Nanobody design against the bacterial protein ImpA

The target is ImpA, a bacterial protein, and the sequence used here may cover just one domain of it.

Target sequence: MNPPFDIPAVDTKPVSNMYSDKVPAGFPSPAADYAERPLDLNDYCIKKPAATFFVRAQGDSMRGVGIYDNDLLVVDRSLSAAHRRIVIAVVDGEFTVKRLDLSDPDRPVLRAENPEYQDIHLKDGNELQIFGVVRNVIHSTLDV

Starting nanobody (VHH): EVQLVESGGGLVQAGGSLRLSCVASGIPVEDLNLAWYRQPPGNERDWVATIDSVITDYADSVKGRFTVSRDNAKNTLYLQMNSLEPEDTATYYCWDAGRSIWGQGTLVTVSS

In silico complex, binder last:
């Protein structure tokens, strides 16, 4: 089997720029002089490279929070899961993307963010493992 | 080993303020993922607030009235509770998410 994913090479190229001001999504406003500063998405998304993984989302269970099928998820395994975090969980050996509900930390619930999907309530004997916390979602607008 | 001890609870009139403390021992407070929970009399425990290395987050029912903070020098987590309402009456607990360790709790009673 080939390596599971290509890891980007160390980027020695000029860094792309980010404007300091936000661009309105609603009504247009007069263009302003936007100050620029460098942004490298690896620096933005990857806080601890040895603990950071990329996975594709599958399905629609998280559409309510802007995660769509085939989105690229930036997952950080160095973060502890906390109440209301979006996580990659392993339940009985199967991976899923859900919101972690620790309203009762003795009875965790994995919440879907789509009313057409059921939450996962752990039963006696279920194994729950949090693989990592989703830091970012990268959604392509050109492929859909 | 990590131990958590809450204090600062008491009786207060509606509209009043209290500050709860959770003193941690065993690990620096800035390295803990801590949360406040509360248990109203006769009811289940409710999440109140979380502070970790990334964010601070609050339950909708307390947002804008409660503030969580840390004092690293005293190894203490605080919950500043303002504009208290009778519905805030509960035993308040500090919880360490990483080790699933609870404090003993401190009772807050808000009289109308």

The site comprises target loop residues Leu79 to His83 and Leu102 to Asp106, together with Arg84 and Arg85 in a strand. All structures here, and every gain or loss in binding, are computed estimates rather than measurements.

In the binder's CDR2, Asp52 forms a salt bridge with target Arg85, and Asp57 with target Arg84, while Val54 and Ile55 rest against target Leu79 and Arg85 respectively. Asn33 in CDR1 hydrogen-bonds to target Ser80, and aromatic residues of the framework and CDR3 cover much of the remaining site. Each round modifies the current lead, initially this design, and its changes are discarded unless noted otherwise.

Round 1. N33R and Y58I together likely make a far poorer binder than the current lead. Binder Asn33 hydrogen-bonds to target Ser80, and the backbone of binder Tyr58 to target Arg84. The variant cannot be placed reliably on the target, and neither change can be singled out as the cause.

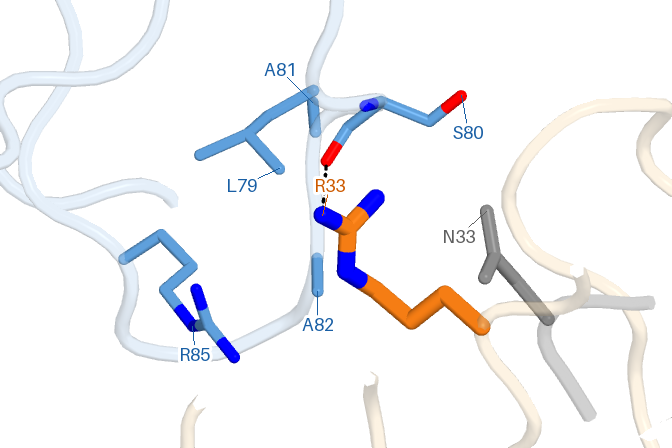
N33R near target Leu79 to Ala82 and Arg85, with the old side chain gray, the new one orange and target residues blue. Here and below, any dashes link polar atoms that lie close in one sampled model; the text counts only contacts that most of the models share.

Round 2. If the binder takes on T50P, its engagement with the target will likely be severely impaired. Thr50 in CDR2 only grazes target Ala82, yet with proline no dependable complex emerges. Proline lacks an amide hydrogen and restricts the backbone, so it may distort the support for CDR2.

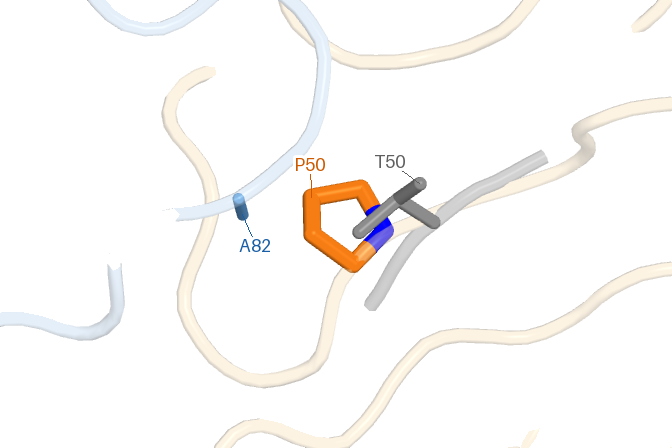
T50P beside target Ala82.

Round 3. For D57I, the predicted consequence for complex formation is a large loss. Isoleucine cannot reproduce the salt bridge from binder Asp57 to target Arg84, and the variant has no convincing binding mode. This suggests that the charge pair helps anchor CDR2.

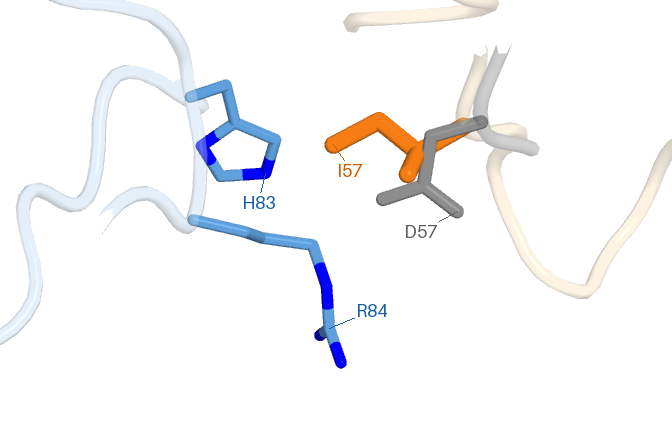
D57I with target His83 and Arg84.

Round 4. The variant carrying D52Q and Y58F is predicted to bind more weakly than the current lead. Its placement is uncertain. Glutamine removes the charge that binder Asp52 offers target Arg85, whereas binder Phe58 could in principle keep the backbone hydrogen bond to target Arg84. D52Q is the likelier cause, though this pairing cannot establish it.

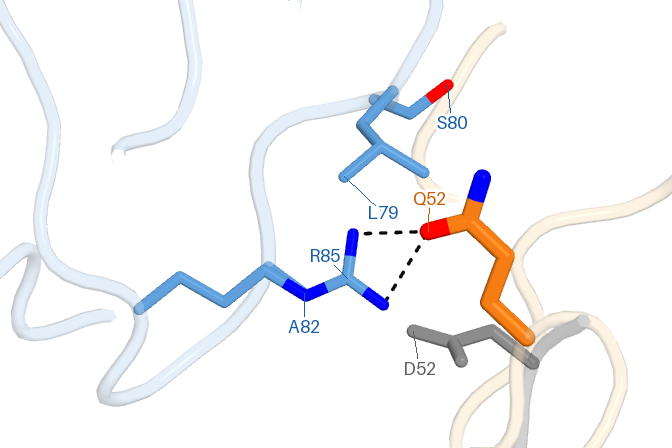
D52Q among target Leu79, Ser80, Ala82 and Arg85.

Round 5. I55G likely makes a better binder, and the variant becomes the current lead. Binder Ile55 lies against target Arg85; glycine has no lasting contact, but neighbouring binder Val54 now reaches that arginine. Removing a branched side chain may give CDR2 the room or flexibility to settle more favorably.

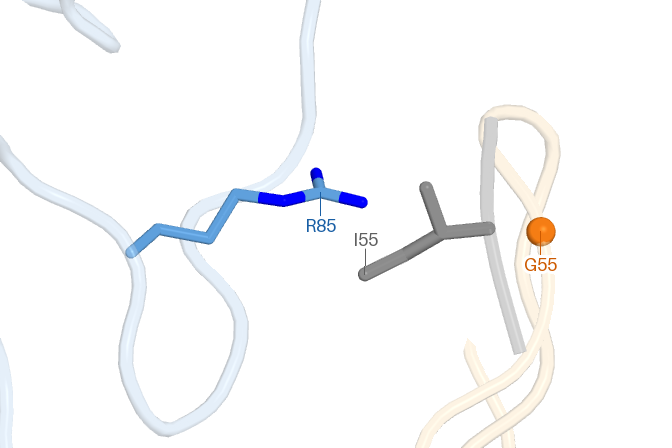
I55G beside target Arg85.

Round 6. With S53T and D57E, engagement will likely be impaired. Binder position 53 only brushes target Leu79 as either serine or threonine. Binder Glu57 keeps its negative charge but loses the salt bridge to target Arg84 and merely skims Arg85, a plausible though unisolated cause.

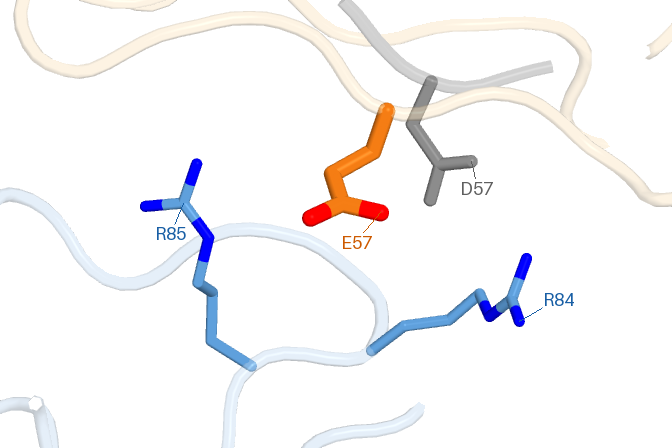
D57E with target Arg84 and Arg85.

Round 7. D57M brings a predicted loss in complex formation. Binder Met57 lies along target Arg84, where aspartate makes a salt bridge. Nonpolar contact with the arginine appears to be an inadequate substitute for pairing with its charge.

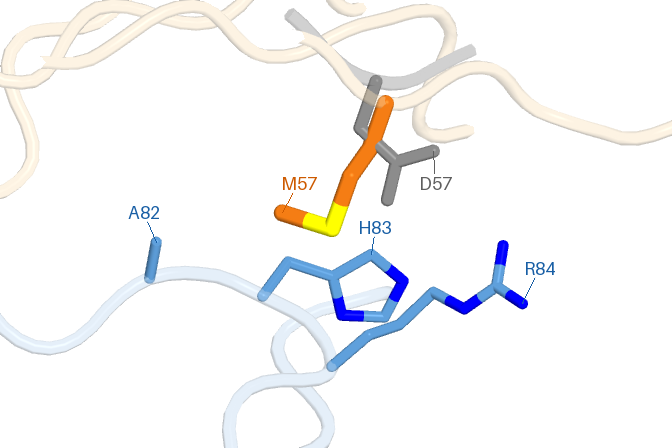
D57M near target Ala82, His83 and Arg84.

Round 8. The variant with S53D and D57I is expected to be a much weaker binder. Binder Ser53 has only marginal contact with target Leu79, while Asp57 pairs with target Arg84, and replacing both leaves no trustworthy arrangement. D57I alone fares similarly in round 3, so it may be sufficient to explain this.

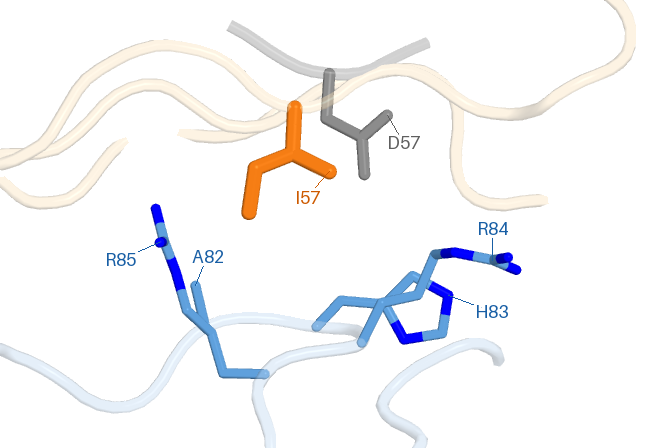
D57I alongside target Ala82 to Arg85.

Round 9. V54P likely gives a poorer binder than the current lead. Proline retains this CDR2 position's packing against target Leu79 and Arg85, and binder Glu44 even gains a salt bridge to target Arg107. The contacts do not explain the decline; an unfavorable constraint on the loop is one possibility.

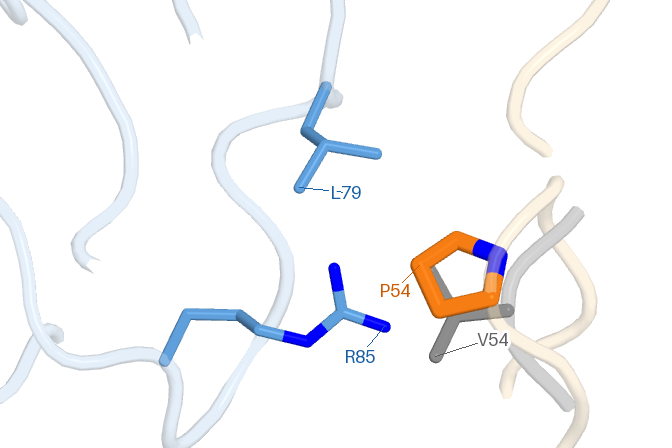
V54P with target Leu79 and Arg85.

Round 10. If the binder acquires T50Y and S100D, engagement will likely suffer. Binder Tyr50 turns a faint contact with target Ala82 into packing and hydrogen-bonds to Arg85, while binder Glu44 pairs with target Arg107. However, binder Val54 loses its contact with Arg85, and Asp100 in CDR3 puts a negative charge near target Asp106, which serine only grazes. Repulsion, lost packing or both may outweigh the additions.

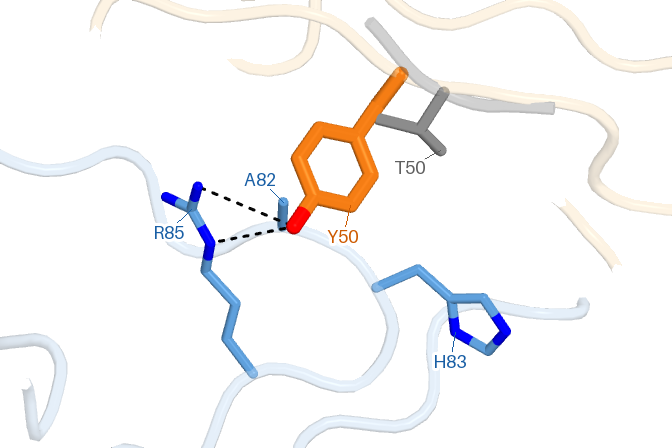
T50Y near target Ala82, His83 and Arg85.

Round 11. For D52N with D57Y, the computed result is a large loss in complex formation. The binder gives up the carboxylates that pair with target Arg85 and Arg84, and no reliable docking remains. Neutral side chains seem poorly matched to this positive patch, although their separate effects are unresolved here.

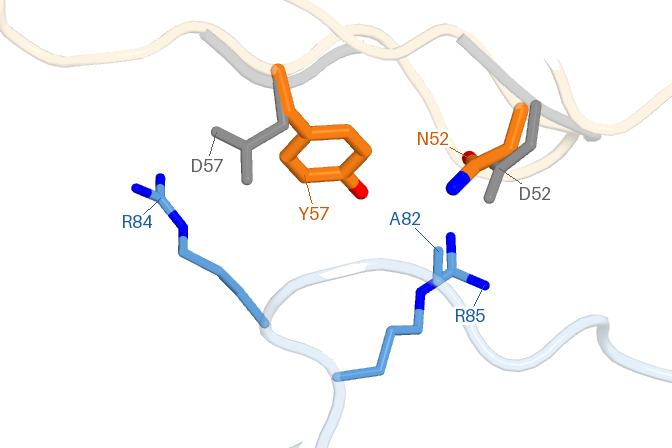
D57Y and D52N, laid onto the earlier design's pose, with target Ala82, Arg84 and Arg85.

Round 12. The D57S and Y58F variant is modelled as a weaker binder. Binder Phe58 makes a backbone hydrogen bond to target Arg84, which Tyr58 scarcely contacts in the current lead. But binder Ser57 offers no stable contact in place of the salt bridge, and binder Trp95 parts from target Leu102. These losses probably dominate.

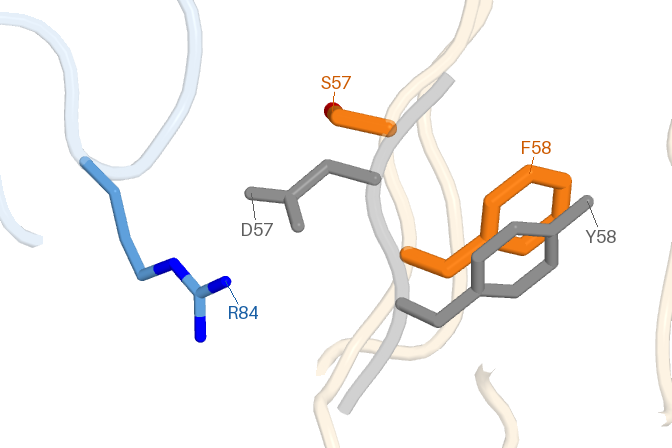
Y58F and D57S beside target Arg84.

Round 13. D52E likely produces a far poorer binder. Glutamate preserves the charge with which binder Asp52 engages target Arg85, yet the complex can no longer be modelled with confidence. The extra methylene may put the carboxylate out of position.

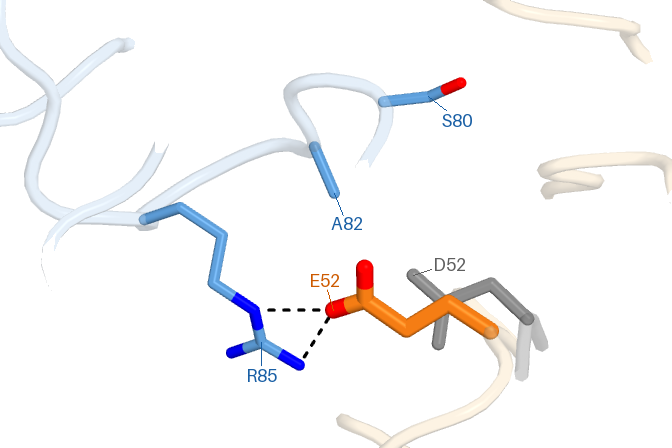
D52E with target Ser80, Ala82 and Arg85.

Round 14. With D57E alone, engagement will likely be weakened. The salt bridge from binder position 57 to target Arg84 fades to a glancing contact. This change could therefore account for round 6, and it suggests that length matters here as well as charge.

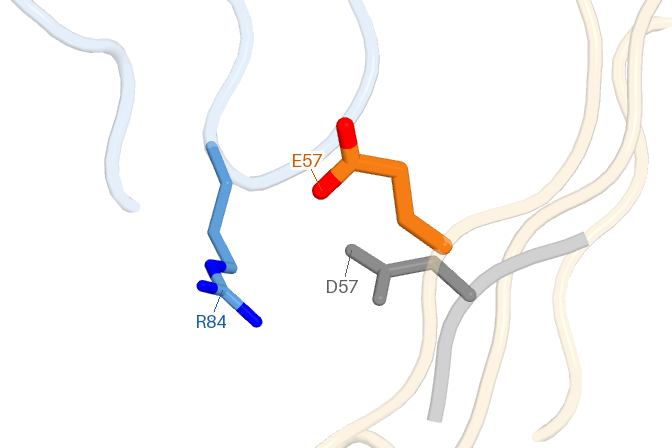
D57E beside target Arg84.

Round 15. A97I brings a predicted gain in complex formation and joins I55G in the current lead. Ala97 in CDR3 has no persistent target contact, whereas isoleucine reaches target Ala82. Binder Asp52 also gains a hydrogen bond to target Ser80. The larger nonpolar side chain plausibly fills space beside the target's methyl group.

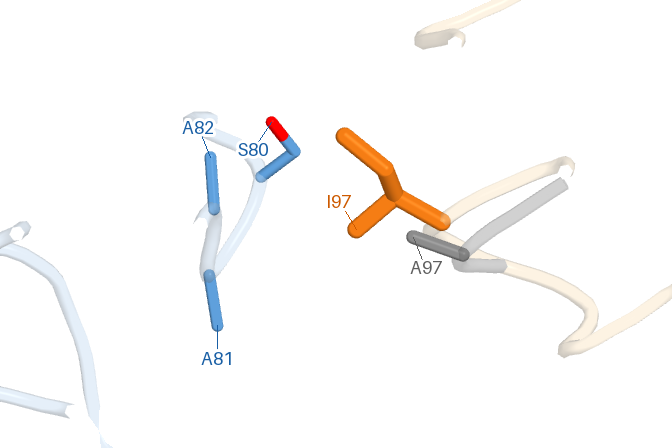
A97I near target Ser80, Ala81 and Ala82.

Round 16. The N33L variant is predicted to bind much more weakly. Binder Asn33 at this stage simply rests against target Ser80; leucine does likewise and extends to Ala82. Binder Ile97 shifts from target Ala82 to Leu102, and binder Asp52 loses its hydrogen bond to Ser80. Leucine may crowd Ile97 while offering the serine no polar partner.

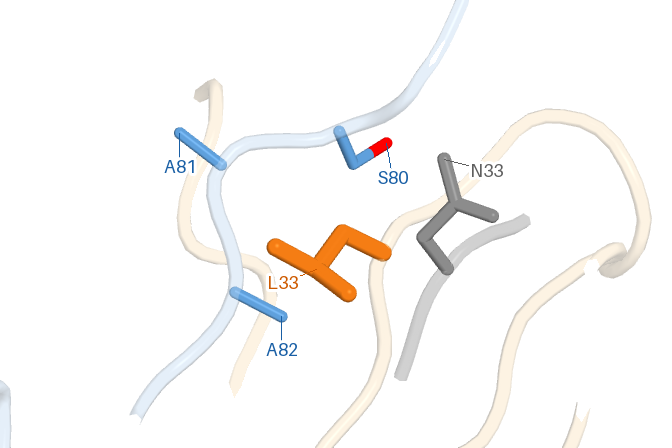
N33L with target Ser80, Ala81 and Ala82.

Round 17. D52N on its own likely makes a far poorer binder. Binder Asp52 hydrogen-bonds to target Ser80 and pairs with Arg85, while the asparagine variant finds no credible placement. Since the side chains are similar in size, the missing charge is the probable reason.

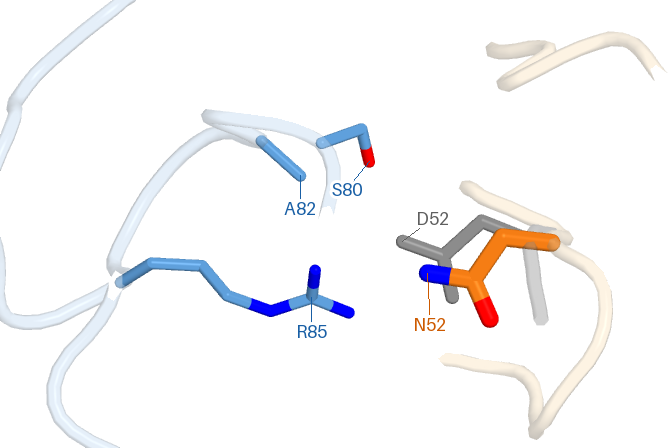
D52N, laid onto the earlier design's pose, with target Ser80, Ala82 and Arg85.

Round 18. If the binder takes on N33D and G98N, engagement will likely be enhanced, and both are kept. Binder Asp33 retains the packing against target Ser80 and adds a hydrogen bond to it. Asn98 in CDR3 also bonds to Ser80, where glycine has no consistent contact, while binder Asp52 relinquishes its bond to that serine. Better polar pairing probably helps, but neither change can take the credit alone.

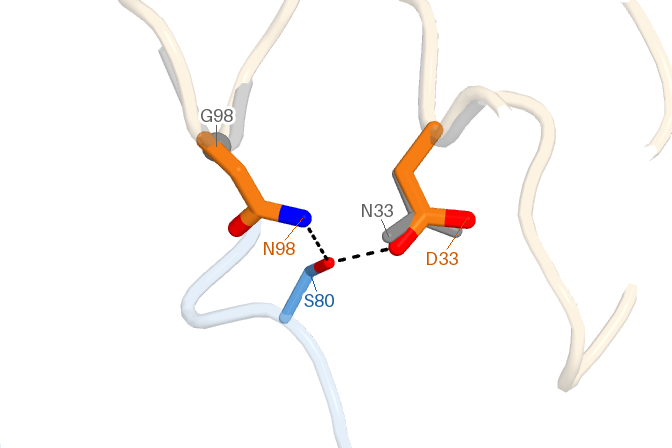
N33D and G98N beside target Ser80.

The best design overall carries N33D, I55G, A97I and G98N. It is predicted to be a far better binder than the starting nanobody, and its interface is modelled with confidence.

Final sequence: EVQLVESGGGLVQAGGSLRLSCVASGIPVEDLDLAWYRQPPGNERDWVATIDSVGTDYADSVKGRFTVSRDNAKNTLYLQMNSLEPEDTATYYCWDINRSIWGQGTLVTVSS

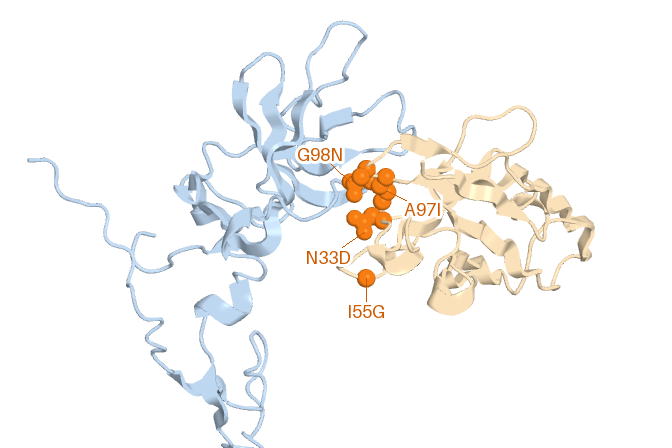
The whole final complex, with the target pale blue, the binder pale orange and side chains that differ from the start as orange spheres.

For this target, the predictions most consistently favor aspartate at binder positions 52 and 57, facing target Arg85 and Arg84. Both charge and reach seem to matter, since even glutamate falls short at each. Between them, valine is preferred to proline at 54, and glycine to isoleucine at 55. Target Ala82 suits a nonpolar isoleucine at binder position 97, while target Ser80 suits hydrogen-bonding partners, here binder Asp33 and Asn98 together.

Aromatic residues complete the modelled interface, although no round tests them. Binder Trp47 covers target His83 and Arg84, while binder Tyr37, Trp95 and Trp102 gather around target Pro105, with Tyr37 and Trp95 also engaging target Leu102.

The predictions argue against replacing binder Asp52 or Asp57, against proline at 50 or 54, and against leucine at 33. More tentatively, they discourage a negative charge at binder position 100, near target Asp106.